Engineer: The target is a putative acyl carrier protein from Frankia: MTTDADILRQITEIVARELAVPAESLAADTDLRAIEGADSVRLLRVVARVEQTWDVELDDEDVFTVSSVSELAAVVGTALQVKAA

The starting binder is a nanobody, numbered sequentially along its chain: EVKLVESGGGLVQPGGSLRLSCAASGGTGTVLLSGWYRQTPGKQRDLVADIWANGGIKYGDSVKGRFTISRDNTKNTVYLQMNSLKPEDTAVYYCARLYRIYRGGRRLIVDYWGQGTQVTVSS

Folding the sequences together gives this model.
Amino acid sequence: MTTDADILRQITEIVARELAVPAESLAADTDLRAIEGADSVRLLRVVARVEQTWDVELDDEDVFTVSSVSELAAVVGTALQVKAA
Amino acid sequence: EVKLVESGGGLVQPGGSLRLSCAASGGTGTVLLSGWYRQTPGKQRDLVADIWANGGIKYGDSVKGRFTISRDNTKNTVYLQMNSLKPEDTAVYYCARLYRIYRGGRRLIVDYWGQGTQVTVSS
């Protein structure tokens, strides 16, 4: 099924596409809100794509506060564990 | 269905002020983000200002200190106060809102945009 490494990789690809930056410029801890060219609309489009990709609904508080690929992956992983239960 | 109506644009002299309004109607979702963006011909759309549902605010570097975003949730309206306008501020200004809505039994994040209002600062 889905693994943490797969989630991280796919989120990195989603972020790269939505923020129009090279995927290789992104590290797991890169601050997504500080990336040149990033704006809040594009970040929310990342969240929307993430929710669609894994069929999950992230809590709004998490949406307001997530700032890195690794944080977003962790939130998705948690949501998937709840869904699988 | 959310509809955004921008108003307040126009022609103004350098150093002048304008106040843009973006009133939203329709829709049953929760607003996550409201913001203002601007675009000049041949360029990508730039952030002017945004405000998150939790109160967080961000300004574009070129407008910081001159523009103020605010909202009145009772009127479902977001404002952009623009002071000390410069010719470089000439652009079409768009408001945007991002909502959590229900569609087909699921919560989704959807973005809505106004049609734009022209701001022209004469040199």

Analyst: Every structure and every effect on binding here is a computational prediction, not a measurement.

Engineer: Does Arg107Ser, in the binder's CDR3, strengthen binding?

Analyst: Yes, predicted binding strengthens, and the edit is carried forward. Serine still lies against target Glu57, but gives up arginine's backbone hydrogen bond to it and a salt bridge to target Asp60. Binder Arg100 and Tyr102 now reach Glu57, the tyrosine with a hydrogen bond, so the shorter side chain may let its neighbours settle in.

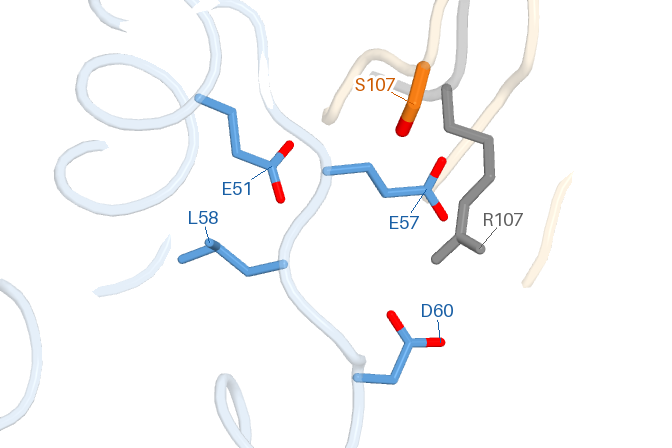
Arg107Ser, with the old side chain in gray, the new one in orange, and target Glu51, Glu57, Leu58 and Asp60 in blue. Throughout, dashed lines are the polar contacts of just the one model drawn; the description keeps to bonds found in a majority of the models.

Engineer: Would Leu33Ile, in CDR1, count as affinity maturation?

Analyst: No, it erodes predicted affinity, so leucine stays. Leucine touches target Ser40, Val41 and Leu44. Isoleucine misses Val41, and binder Trp52 loses its hydrogen bond to Ser40 and its contact with Leu44. A side chain that branches next to the backbone may fit awkwardly against this helix.

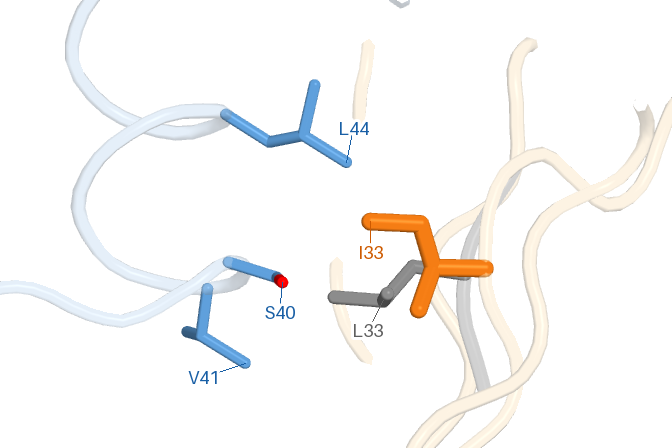
Leu33Ile beside target Ser40, Val41 and Leu44.

Engineer: Any binding penalty from Leu98Val, in CDR3?

Analyst: None; it's a predicted bonus, and this variant becomes the best design so far. Valine keeps leucine's hydrophobic contacts with target Val41 and Leu44, and binder Asp111 now meets Val41 too. Trimming the side chain probably allows a closer fit.

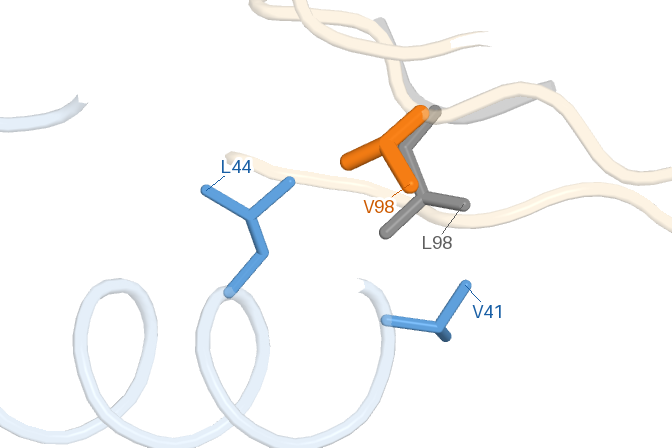
Leu98Val with target Val41 and Leu44.

Engineer: Sort Ala53Gly, in CDR2: stronger binder, weaker binder or no change.

Analyst: No real change is predicted, so alanine remains. Its methyl group rests on target Phe64, which glycine only grazes. That small contact seems to contribute little.

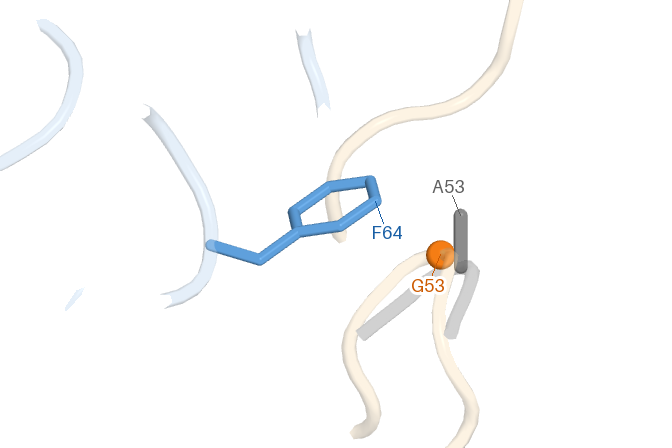
Ala53Gly next to target Phe64.

Engineer: If we swap in Leu33Ala, in CDR1, does the binder hold on any differently?

Analyst: Yes, it is predicted to hold on better, and the edit is kept. Alanine leaves target Val41 and only brushes Ser40 and Leu44. In the binder's framework, however, Tyr37 gains a hydrogen bond to target Asp39 and Leu47 comes against it, although binder Asp50 also nears that like charge. Given the isoleucine result, this looks like a tight spot where less bulk lets the framework approach.

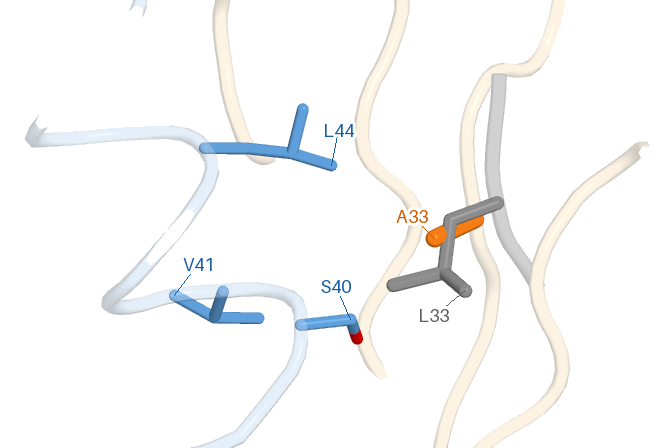
Leu33Ala facing target Ser40, Val41 and Leu44.

Engineer: Does Tyr102Arg, in CDR3, strengthen binding?

Analyst: No, modelled binding stays about the same, and tyrosine is retained. Its packing and hydrogen bond with target Glu57 give way to a salt bridge with the same residue, apparently an even trade.

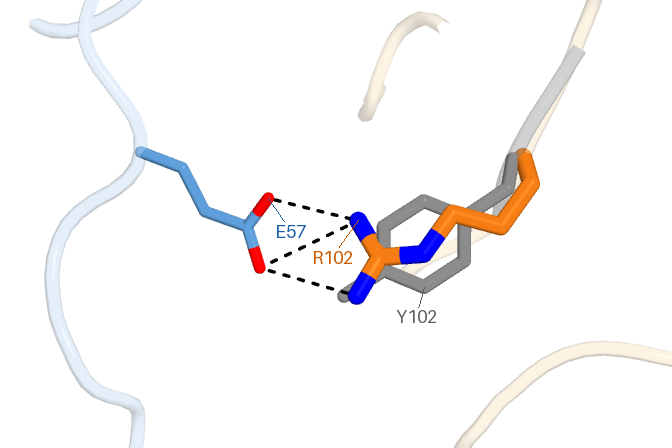
Tyr102Arg near target Glu57.

Engineer: Would Asp50Tyr, in CDR2, be an affinity-maturing edit?

Analyst: No, computed affinity falls, so aspartate stays. It hydrogen-bonds to both the backbone and side chain of target Ser40. Tyrosine leans on target Asp39 and Ser40 but makes neither bond. Those bonds seem to matter more than relieving the repulsion from Asp39.

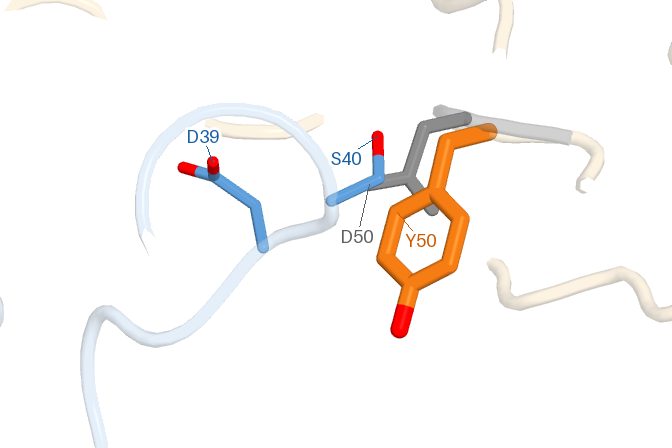
Asp50Tyr with target Asp39 and Ser40.

Engineer: Any penalty from Ile109Asn, in CDR3?

Analyst: Yes, a large predicted penalty, and the edit is dropped. Isoleucine covers Val47 and Ala48 on the target helix, whereas asparagine makes a hydrogen bond to the backbone of target Leu44. Binder Arg100 also loses its packing against target Glu57 and Asp60, and binder Leu32 parts from Asp60. A polar bond appears a poor substitute for this hydrophobic contact.

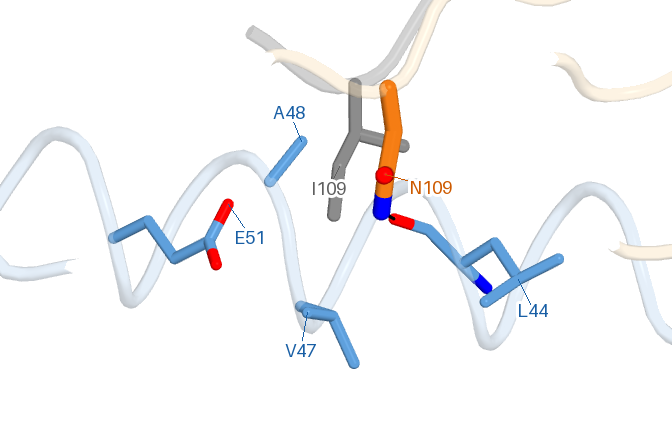
Ile109Asn among target Leu44, Val47, Ala48 and Glu51.

Engineer: And Ile109Glu: stronger, weaker or no change?

Analyst: A weaker binder than the best design so far, by prediction, so isoleucine remains. Glutamate also abandons target Val47 and Ala48, with the same losses at binder Leu32 and Arg100, and it puts a negative charge near target Glu51. Both substitutions suggest this site needs a nonpolar side chain.

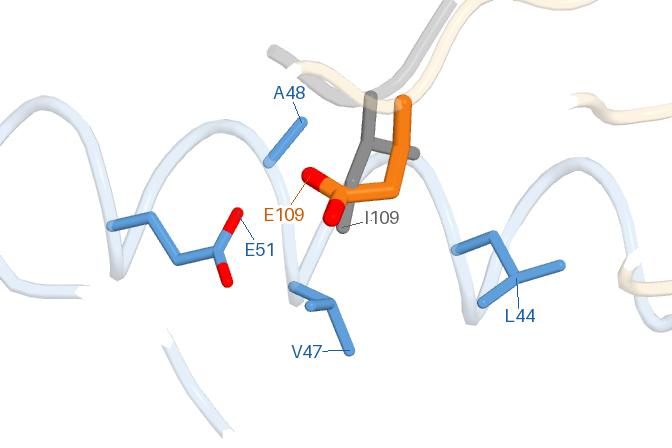
Ile109Glu alongside target Leu44, Val47, Ala48 and Glu51.

Engineer: With Asn54Ser, in CDR2, does the binder hold on any differently?

Analyst: Not really; the predicted hold is much as before, and asparagine stays. Either side chain sits against target Phe64, so the amide seems unnecessary for that contact.

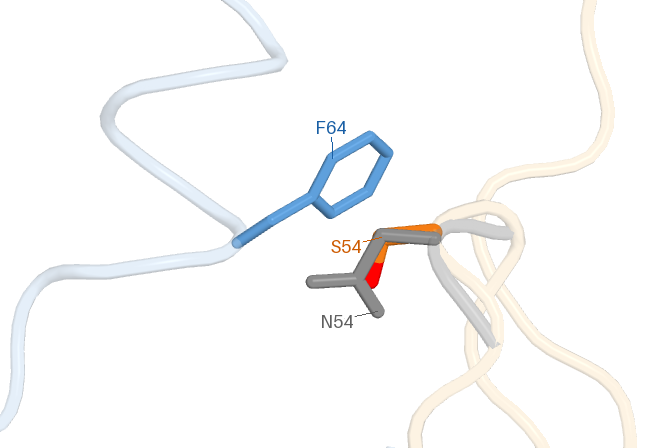
Asn54Ser beside target Phe64.

Engineer: Does Ser107Gly, in CDR3, strengthen binding?

Analyst: No, binding is expected to stay about level, so serine is kept. Glycine replaces serine's packing against target Glu57 with a hydrogen bond from its own backbone. The two small residues fare alike, which suggests the earlier gain comes from removing arginine and owes little to serine's hydroxyl.

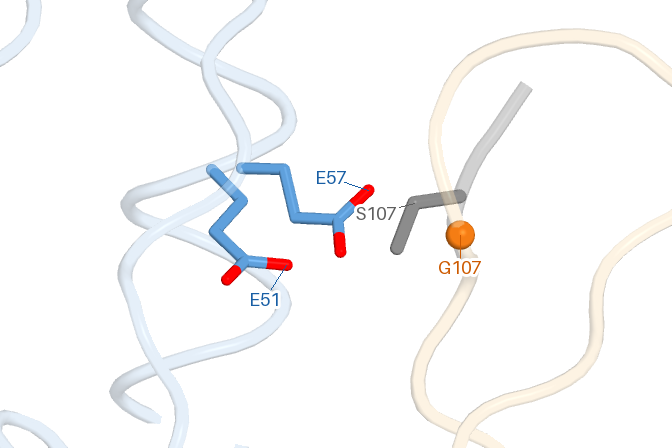
Ser107Gly with target Glu51 and Glu57.

Engineer: Would Asp50Pro, in CDR2, mature affinity?

Analyst: No, it sharply erodes predicted affinity and is set aside. Proline touches target Asp39 but loses aspartate's contact with target Ser40, hydrogen bonds included. As with tyrosine, those missing bonds are a likely cause, and proline's rigid ring may also strain the binder's strand.

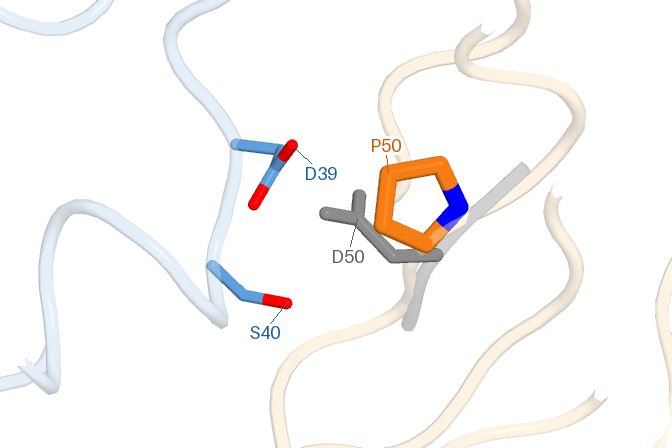
Asp50Pro near target Asp39 and Ser40.

Engineer: Any binding penalty from Arg100Leu, in CDR3?

Analyst: Yes, a heavy one in the prediction, so arginine stays. It forms salt bridges with target Glu51 and Asp60, hydrogen-bonds to the backbone of target Leu58 and lies against target Glu57. Leucine merely skims Asp60, and binder Tyr102 loses its hydrogen bond to Glu57 as well. This acidic patch appears to need arginine's reach and charge.

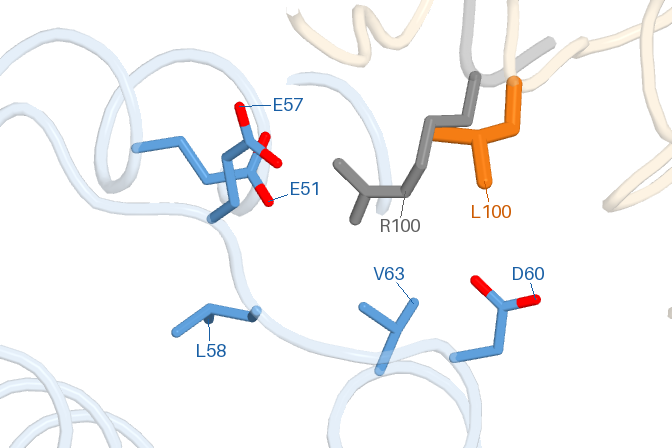
Arg100Leu amid target Glu51, Glu57, Leu58, Asp60 and Val63.

Engineer: Which bin for Asp111Glu, in CDR3: stronger, weaker or no change?

Analyst: No appreciable change in computed binding, so aspartate remains. Glutamate loses the contact with target Val41 but preserves the salt bridge to target Arg45. Either acid seems able to serve here.

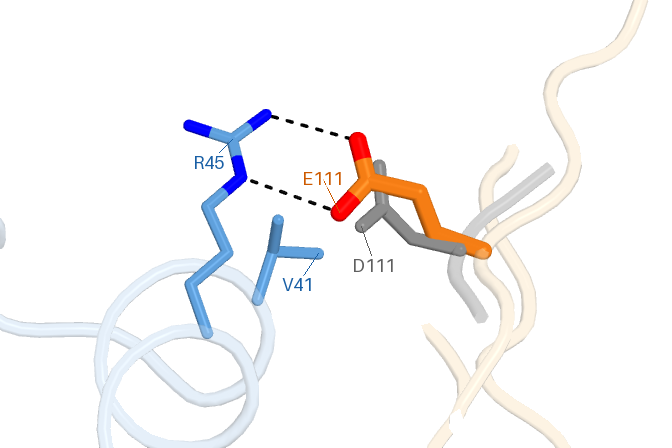
Asp111Glu with target Val41 and Arg45.

Engineer: If we swap in Arg106Tyr, in CDR3, does the hold change?

Analyst: Not really; it is modelled as about the same, and the edit is not adopted. Arginine's salt bridge to target Asp55 disappears, and tyrosine finds no lasting partner. That bridge may be exposed to water, where charge pairs often add little.

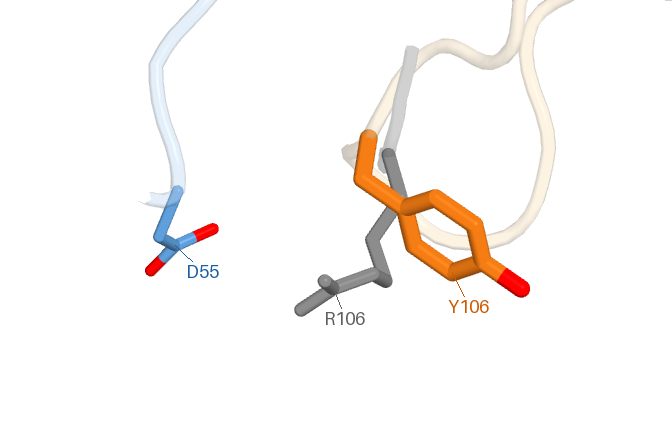
Arg106Tyr and target Asp55.

Engineer: Does Lys58Gly, in the binder's CDR2, strengthen binding?

Analyst: No, predicted binding is roughly unchanged, and lysine stays. It donates hydrogen bonds to the backbone of target Arg33 and Ala38, while glycine makes no consistent contact. Such bonds from a flexible side chain may barely repay the cost of holding it still.

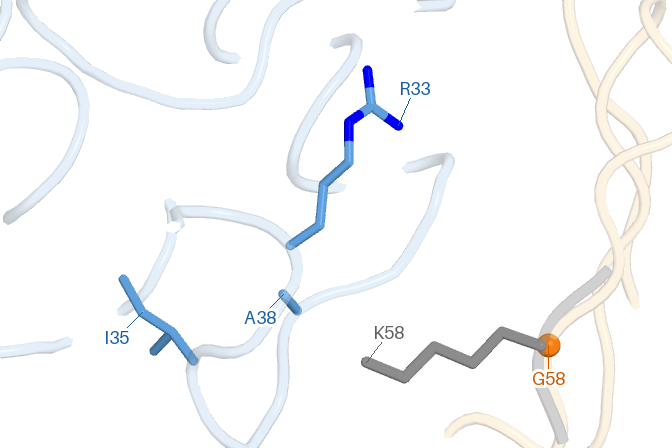
Lys58Gly with target Arg33, Ile35 and Ala38.

Engineer: Would Lys58Asn be an affinity-maturing edit?

Analyst: No, predicted affinity stays flat, so lysine is again retained. Asparagine loses the same hydrogen bonds, and binder Asp50 no longer sits close to target Asp39, with no net benefit. Both variants suggest that lysine's contacts are dispensable.

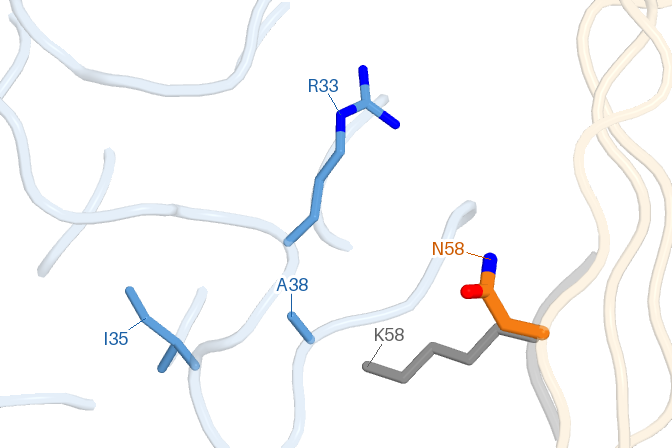
Lys58Asn opposite target Arg33, Ile35 and Ala38.

Engineer: Which design is best overall?

Analyst: The one carrying Leu33Ala/Leu98Val/Arg107Ser. It is predicted to bind far better than the start, with a confidently modelled interface.

Its sequence is: EVKLVESGGGLVQPGGSLRLSCAASGGTGTVLASGWYRQTPGKQRDLVADIWANGGIKYGDSVKGRFTISRDNTKNTVYLQMNSLKPEDTAVYYCARVYRIYRGGRSLIVDYWGQGTQVTVSS

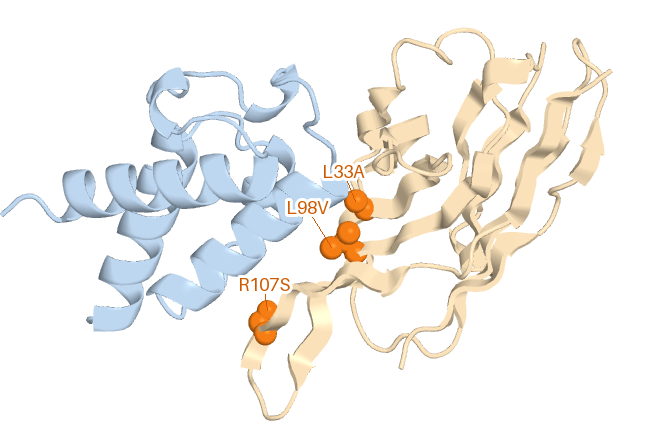
The whole final complex, with the target in pale blue, the binder in pale orange and the side chains of Leu33Ala/Leu98Val/Arg107Ser as orange spheres.

Engineer: What does this target want from a binder?

Analyst: The predictions favor three anchors on the binder: arginine at 100 for the acidic patch around target Glu51 and Asp60, a hydrophobic side chain such as isoleucine at 109 over target Val47 and Ala48, and a short hydrogen-bond acceptor such as aspartate at 50 for target Ser40. Binder Leu32, Tyr37, Trp52 and Trp113 cover the hydrophobic surface around target Val41, Leu44 and Phe64, though no variant tests them.

Around the anchors, the predictions favor compact side chains: alanine at 33, valine at 98, and serine or glycine at 107. Binder positions 53, 54, 58, 102, 106 and 111 tolerate the edits tried, without gain. The choices predicted to bind less well, and so to avoid, are bulk at 33 or 107, polar or acidic residues at 109, tyrosine or proline at 50, and trading the charged Arg100 for leucine.